Biochemist: The target is an Hpt domain-containing protein from Uliginosibacterium: MEIDLSRYLPQYFEESASCVQRLTESLEHLLQDGWDAATADAASRAAHCIKGNSGAFGFNEIGALAAELEYALRHAGRGYDTQNAAFIADCHAARQLLEKLLDARLRGLGIDAGAAQAAAIQLQRWQLQQGVCNDRA

The starting antibody Fv, numbered sequentially along each chain, is: VH: QVQLQESGPGLVAPSQSLSITCTVSGFSLTSYSVNWVRQPPGKGLEWLGMIRTSGSTKYNSALKSRLSISKDNSKSQVFLKMNSLHTDDTARYYCARLEFGGMDYWGQGTTLTVSS VL: DIVLTQSPASLSASVGETVTITCRASGNVNNILAWYQQKQGKSPQLLVYYADRLADGVPSRFSGSGSGTQYSLKINSLQPDDFGSYYCQHLKGSSFTFGGGTKLEIK

Here is the predicted structure of the unmutated complex.
């Protein structure tokens, strides 16, 4: 069965905007009120939502960056200081870039794939510090 | 282009209420929290409170009983209300966008004078 | 609430000098600390966030440092445009307090 995915683009962008809102709120809580596992899990699930159907629409830069952010948030507290402002700042930078990439795709504009890759690499460095095995699907 | 602009009554008598509106452009209130800060003449900055993307709020504990922050996402407006005004509430009032760890864009501020 | 104590309250310096402003917190703020510049009659402008990260467009002669309860803003090679007031602020917990400010004046 073939599905016309173009008619689902408006829903994809609407859902992704909602997930960016939830991600923003969760990251603000982690910064302001300190680390907790439930809020970190909520942030990770919001990043997962942004990752969702990105591949189906060919938005691989969004999917890859969202996947790195999801993974970093899911594994935080397993070996690196989760109250470290530098980690939260890198998560925030990734969220900012996801918002810009989503807006560029919504408007049919050019995307900065190099910036997306650089942000993903920066998030990956946190995992190397804690020695987490990179067995991503 | 990110902009914030405050508008308020300018002069208010003691014991009355203040209402200030922050109108934003160049960003969505569903993506960024907004904070209120005031500065009395010749003095430093005082944080008043914030409203998150979700609509939840946080207030300066010393002023919480007199403050209310709300917003209208569709109008791109954030509202500050303060009851039971004192002459000590004379200040310039700013709204500012929070960008995780710092307020990166500020309005020009609006002056409130509380005087009989 | 966490109290921020800035020092000095004022200082005079010449163009080309290097100055350091400190901000001491009454409790650990975990590097969740920002620095702002305010020129007379103007709104504050963000310089540094997360203790040591420069905001967009801020010259590299500004730098932040510190951890725990002790933080500093350093300005290398002062320019005429750097004179004004500087504030630290933490964003941890229930209230996001500012320091008392430091006025930087031309000598």
């Amino acid at each position: 069965m073939e599905i016309d995915l173009s008619r689902y683009l408006p829903q994809y962008f609407e859902e992704s905007a909602s997930c960016v809102q939830r991600l923003t709120e969760s990251l603000e809580h982690l910064l302001q009120d300190g680390w907790d596992a439930a809020t970190a899990d909520a942030a990770s699930r919001a990043a997962h939502c942004i990752k969702g159907n990105s591949g189906a629409f060919g938005f691989n830069e969004i999917g890859a960056l969202a996947a790195e952010l999801e993974y970093a948030l899911r594994h935080a507290g397993r070996g690196y200081d989760t109250q470290n402002a530098a980690f939260i700042a890198d998560c925030h930078a990734a969220r900012q870039l996801l918002e810009k990439l989503l807006d560029a795709r919504l408007r049919g504009l050019g995307i900065d794939a190099g910036a997306a890759q650089a942000a993903a690499i920066q998030l990956q460095r946190w995992q190397l510090q804690q020695g987490v095995c990179n067995d991503r699907a | 282009q990110v902009q914030l602009q405050e508008s308020g009554p300018g002069l208010v008598a003691p014991s009355q209420s203040l209402s200030i509106t922050c109108t934003v452009s160049g960003f969505s209130l569903t993506s960024y929290s907004v904070n209120w800060v005031r500065q009395p003449p010749g003095k430093g900055l005082e944080w008043l409170g914030m409203i998150r993307t979700s609509g939840s709020t946080k207030y300066n504990s010393a002023l919480k009983s007199r403050l209310s922050i709300s917003k209208d996402n569709s109008k791109s407006q954030v509202f500050l209300k303060m009851n039971s005004l004192h002459t000590d509430d004379t200040a310039r009032y700013y709204c500012a966008r929070l960008e995780f760890g710092g307020m990166d864009y500020w309005g020009q501020g609006t002056t409130l004078t509380v005087s009989s | 609430d966490i109290v921020l104590t800035q020092s000095p309250a004022s200082l005079s310096a010449s163009v080309g000098e290097t100055v350091t402003i400190t901000c001491r917190a009454s409790g650990n703020v975990n590097n969740i600390l920002a620095w702002y510049q305010q020129k007379q009659g103007k709104s504050p402008q963000l310089l540094v966030y997360y203790a040591d990260r420069l905001a967009d467009g801020v010259p590299s002669r500004f730098s932040g440092s510190g951890s725990g309860t002790q933080y500093s803003l350093k300005i290398n090679s002062l320019q005429p445009d750097d004179f004004g007031s500087y504030y630290c602020q933490h964003l941890k917990g229930s209230s996001f307090t500012f320091g008392g400010g430091t006025k930087l004046e031309i000598k």

Structural biologist: Every structure and outcome here reflects a computed view of the interface, not a laboratory measurement.

Biochemist: What happens with VH Y32->T/R52->L/T53->N and VL R53->K?

Structural biologist: That candidate is predicted to bind far worse than the start, our reference, and has no reliable placement. Leucine cannot reproduce VH R52's hydrogen bond to target Q32 or salt bridge to D33, a plausible cause among four simultaneous changes.

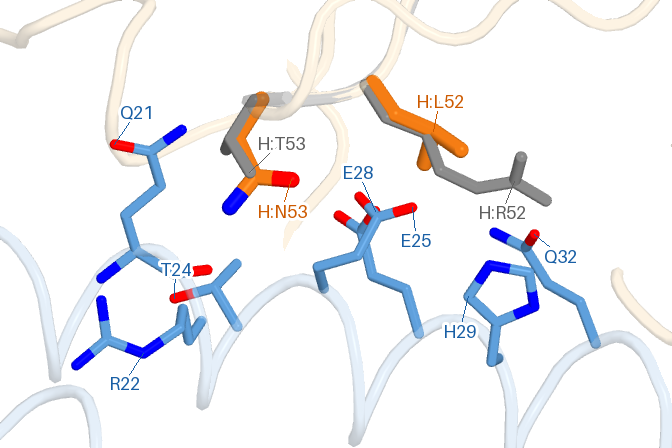
VH T53->N/R52->L is overlaid on the reference pose near target E25 and Q32, with old side chains gray, new ones orange and target residues blue. These views use one predicted model apiece and draw its polar contacts as dashes; only those that persist from model to model count as bonds in the text.

Biochemist: And VH F100->W with VL R53->V?

Structural biologist: The calculation strongly disfavors it. In the reference, VH F100 rests against target L27, E28, L31 and H92, while VL R53 pairs with target D90. Tryptophan may be too bulky and valine has no charge, but the new contacts are uncertain.

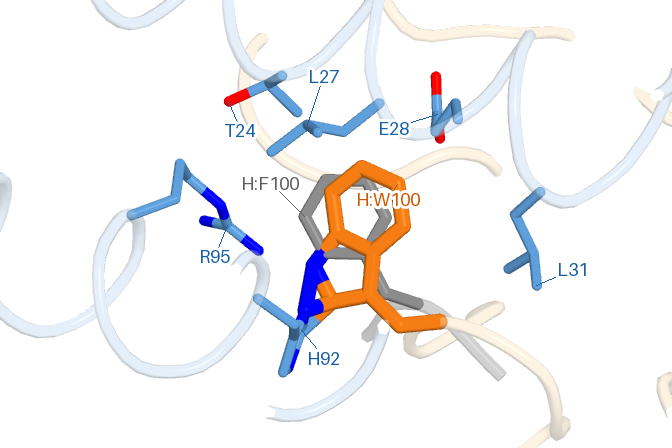
VH F100->W appears beside target L27, L31 and H92.

Biochemist: What about VH F100->R with VL R53->L?

Structural biologist: Predicted binding is far worse, with no dependable pose. This again removes target D90's partner and also brings charge to a partly hydrophobic patch. Either could be responsible.

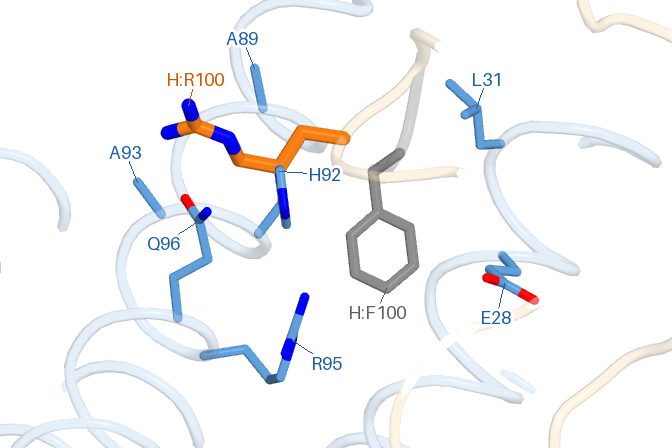
VH F100->R is overlaid on the reference pose near target H92 and R95.

Biochemist: How does VL N30->F fare?

Structural biologist: It is expected to hurt greatly. The asparagine only grazes target Q83 and A85, and the candidate cannot be placed reliably, so the contacts leave this loss unexplained.

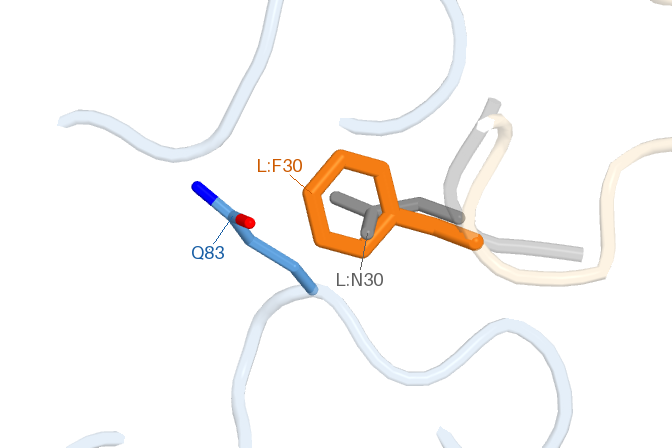
VL N30->F is shown with target Q83.

Biochemist: And VL K92->R?

Structural biologist: It is predicted to bind far better and becomes the reference. Lysine hardly reaches target Q32, whereas arginine lies against it and hydrogen-bonds to target Q83. Its longer reach and broad guanidinium group probably suit this polar edge.

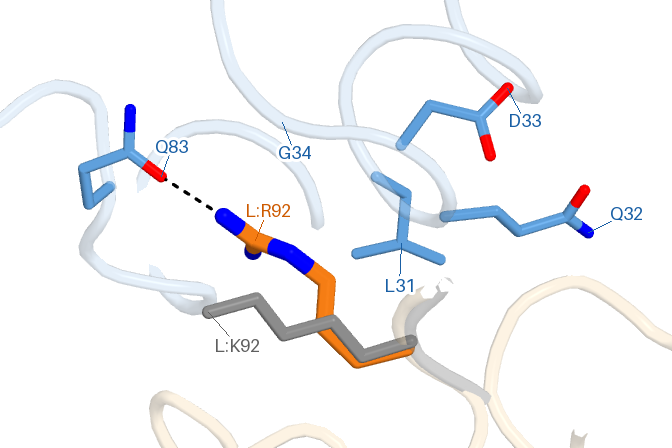
VL K92->R is shown near target Q32 and Q83.

Biochemist: What does VH R52->N/F100->Q do?

Structural biologist: It is strongly disfavored, leaving the pose uncertain. Asparagine cannot form the salt bridge to target D33, and glutamine offers target L27 and L31 less hydrophobic surface. Both may contribute.

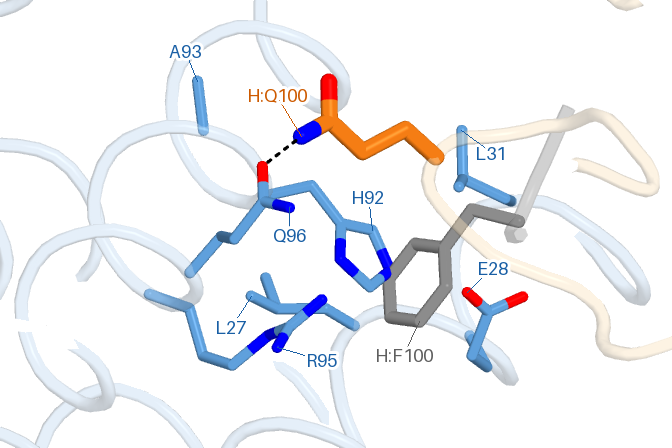
VH F100->Q appears with target L27, L31 and H92.

Biochemist: What about VH T53->Y?

Structural biologist: Predicted binding is much worse. In this reference, threonine hydrogen-bonds to target E28. A large ring may break that bond or crowd the helix, though there is no trustworthy pose to confirm either.

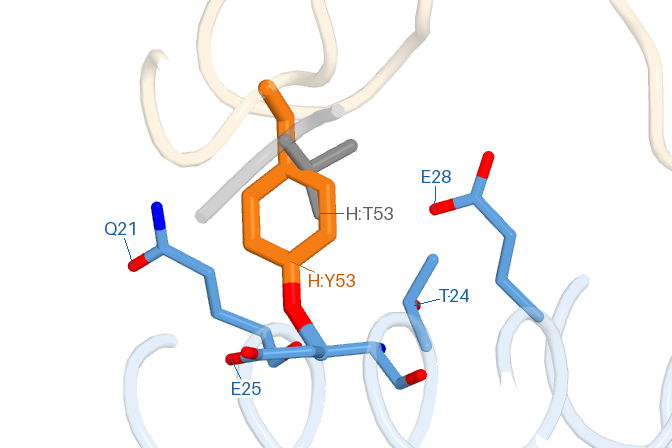
VH T53->Y is drawn beside target T24, E25 and E28.

Biochemist: And VH T53->L/F100->L?

Structural biologist: The pair is expected to help and is carried forward. VH L53 trades the bond to target E28 for packing against T24 and E25. VH L100 keeps target L27, E28 and H92 but loses L31. Nearby, VH T30 and S33 gain hydrogen bonds to target Q21 and E28, respectively, and VH R52 replaces VH S54 in packing against target E25. The loops may settle better, but neither leucine can be credited alone.

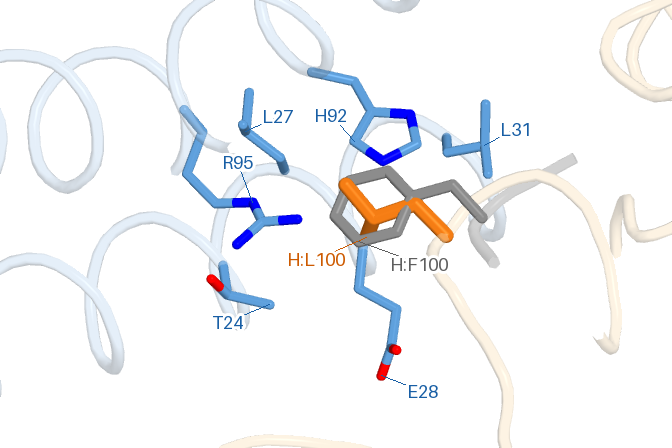
VH F100->L is shown among target L27, E28 and H92.

Biochemist: How about VH G101->K with VL R92->T?

Structural biologist: It is predicted to bind far worse, with no settled placement. Threonine is probably too short for VL R92's hydrogen bonds to target Q83 and the L31 backbone. Lysine may also crowd the spot where VH G101 skims target L31 and H92.

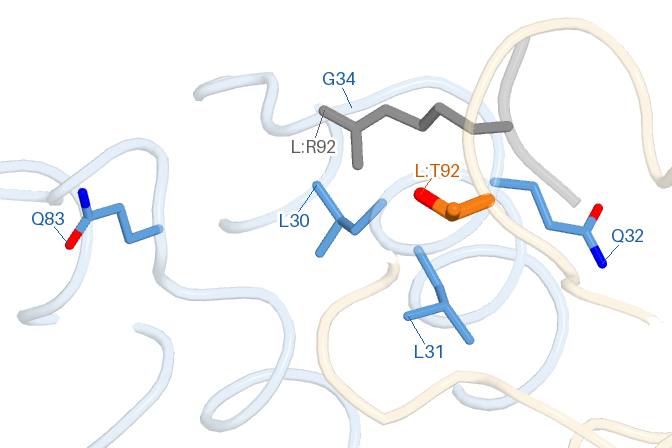
VL R92->T appears near target L31 and Q83.

Biochemist: What does VH R52->V do alone?

Structural biologist: It is expected to hurt badly. The arginine lies against target E25 and H29, forms salt bridges with E28 and D33, and hydrogen-bonds to Q32. Valine yields no convincing pose, suggesting that this acidic patch needs a long, positive side chain.

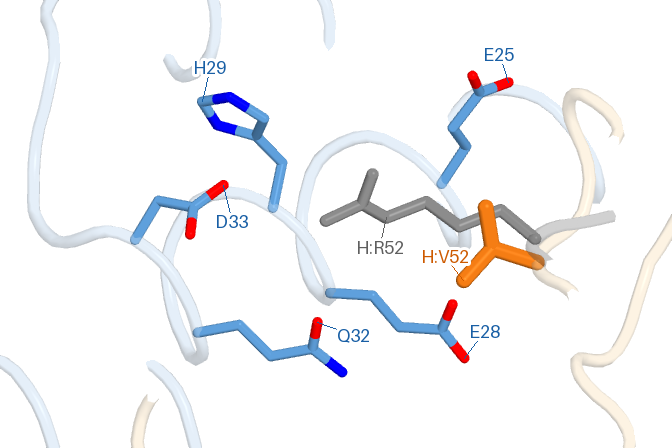
VH R52->V is drawn with target E28, Q32 and D33.

Biochemist: And VH Y32->K/L100->D with VL I32->L/G93->P?

Structural biologist: The calculation strongly disfavors it and leaves its placement unresolved. Aspartate brings negative charge toward target E28, while proline could disrupt VL G93's backbone hydrogen bond with target Q32. VL I32's packing against target L31 may change too.

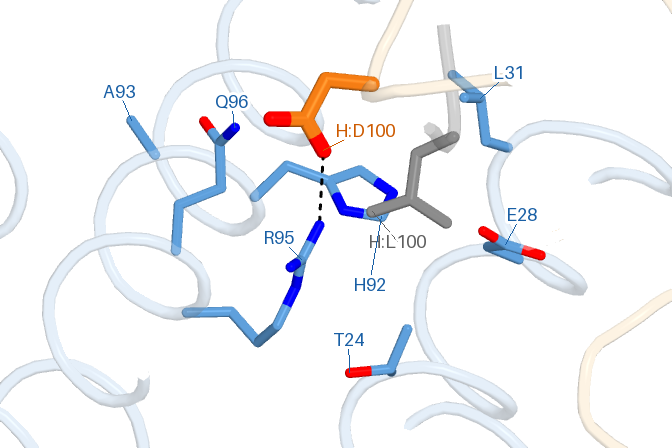
VH L100->D is shown near target E28, L31 and H92.

Biochemist: What about VH L53->K/S54->N/S56->L with VL F96->W?

Structural biologist: Predicted binding is far worse. This alters three VH residues around target E25, including its hydrogen-bond partner VH S54, and enlarges the ring against target Q32. Without a reliable pose, the cause stays open.

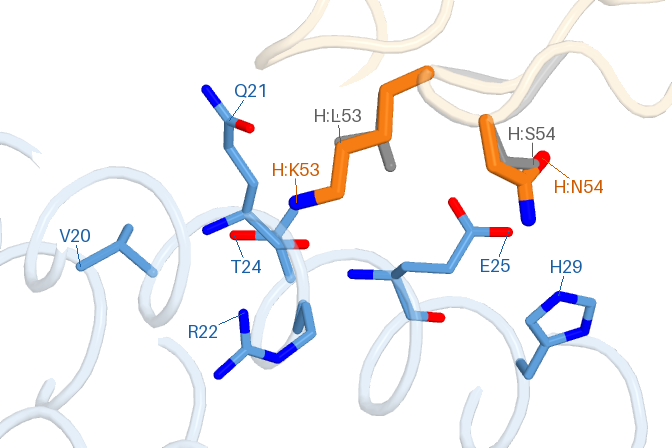
VH L53->K/S54->N is overlaid on the reference pose near target T24 and E25.

Biochemist: How does VH S54->L/E99->D/G101->S with VL F96->K fare?

Structural biologist: It is predicted to bind worse. VH D99 preserves the links to target H92, R95 and Q96, and VL K96 still meets target Q32. However, VH L54 exchanges the hydrogen bond to target E25 for packing, and VH R52 loses its packing against target H29. Those losses may explain the decline.

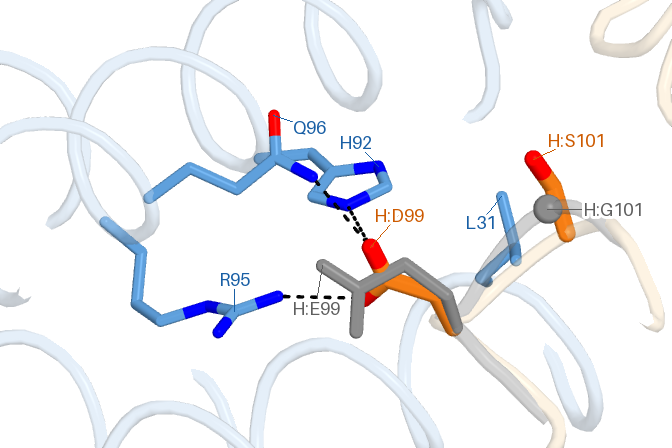
VH E99->D/G101->S appears beside target H92, R95 and Q96.

Biochemist: And VH Y32->K/S33->D/G101->P with VL F96->I?

Structural biologist: It is expected to hurt. VH K32 gains a salt bridge to target E99 but sits near target R95, and VH D33 replaces a hydrogen bond to target E28 with another meeting of like charges. VL I96 loses target Q32, and VH R52 loses its bridge to target D33. Repulsion and lost contacts probably outweigh the gains.

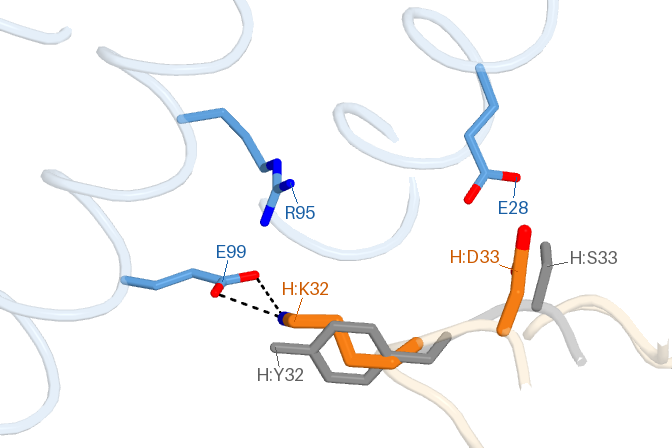
VH Y32->K/S33->D is drawn with target E28, R95 and E99.

Biochemist: What does VL L91->F do?

Structural biologist: Predicted binding is about the same, so the reference stays. Both side chains only brush target L31 and Q32, so the ring apparently adds little.

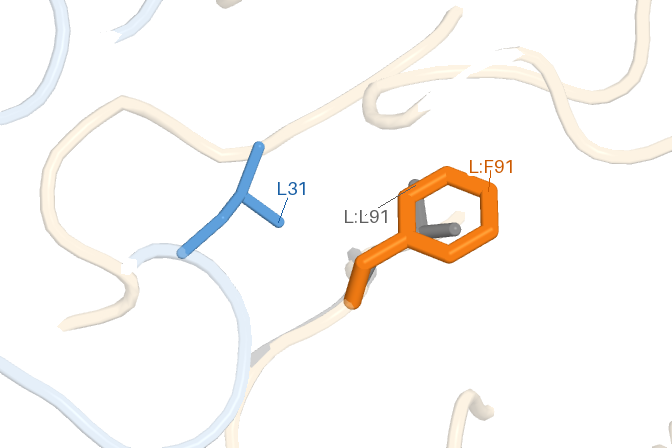
VL L91->F is shown beside target L31.

Biochemist: What about VH R52->G/L100->V with VL N30->Y/Y50->F?

Structural biologist: It is strongly disfavored, and the modelled antibody shifts to another surface. VL Y50 contacts target L31, A89 and H92, whereas VL F50 meets target I121 and L128, and VL Y30 reaches target A67 and Q124. Losing VH R52's network and VL Y50's hydrogen bond to target H92 may release the original site.

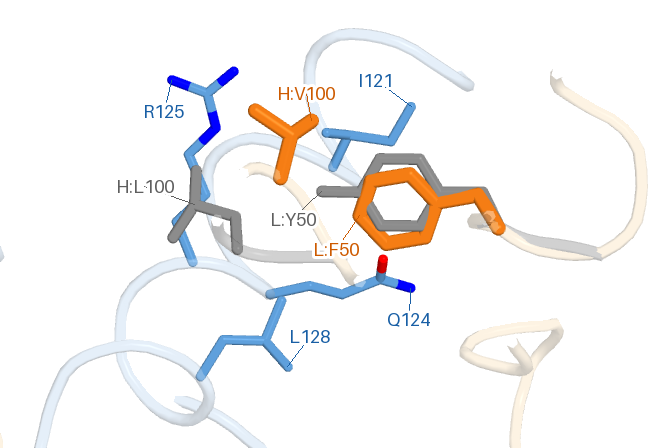
VL Y50->F and VH L100->V appear near target I121, R125 and L128, with the reference overlaid on the candidate's pose.

Biochemist: And VL N31->G/I32->V/L33->F/L91->M?

Structural biologist: It is predicted to bind better and becomes the reference. VL V32 keeps the packing against target L31, VL G31 and M91 remain marginal contacts, and VL F33, like the leucine, makes no lasting contact. These contacts do not explain the gain, though a subtle change in loop shape might.

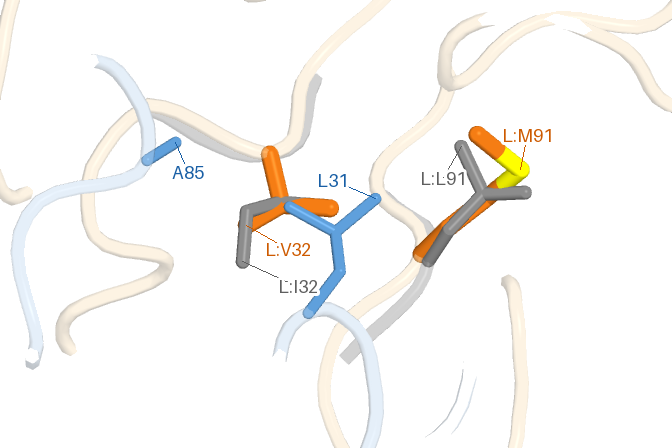
VL I32->V/L91->M is shown with target L31 and A85.

Biochemist: Which design comes out best overall?

Structural biologist: That one, carrying VH T53->L/F100->L and VL N31->G/I32->V/L33->F/L91->M/K92->R. Its interface is confidently modelled, and it is predicted to bind far better than the start. Its sequence is: VH: QVQLQESGPGLVAPSQSLSITCTVSGFSLTSYSVNWVRQPPGKGLEWLGMIRLSGSTKYNSALKSRLSISKDNSKSQVFLKMNSLHTDDTARYYCARLELGGMDYWGQGTTLTVSS VL: DIVLTQSPASLSASVGETVTITCRASGNVNGVFAWYQQKQGKSPQLLVYYADRLADGVPSRFSGSGSGTQYSLKINSLQPDDFGSYYCQHMRGSSFTFGGGTKLEIK

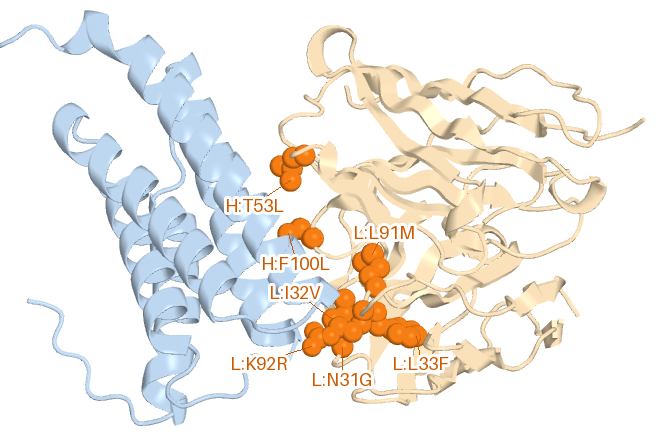
The final complex shows the target in pale blue, the binder in pale orange and side chains changed from the start as orange spheres.

Biochemist: So what does this target want from a binder?

Structural biologist: The predictions favor arginine at VH 52, facing target E28, Q32 and D33, and at VL 92, reaching target Q83 and the L31 backbone. Single mutations support both. Leucines at VH 53 and 100 are favored as a pair, laying moderately sized hydrophobic groups against the helices.

The favored design also keeps small hydrogen-bond donors at VH 33 and 54, aromatics at VL 50 and 96, and glycine at VL 93. VH K58, VH E99 and VL R53 complement the charges of target D33, R95 and D90, respectively. None of these is tested alone.

The calculation disfavors shortening VH R52 and placing tyrosine at VH 53 or phenylalanine at VL 30. More tentatively, combined mutations argue against charged or polar residues at VH 100 and against acidic groups near target E28.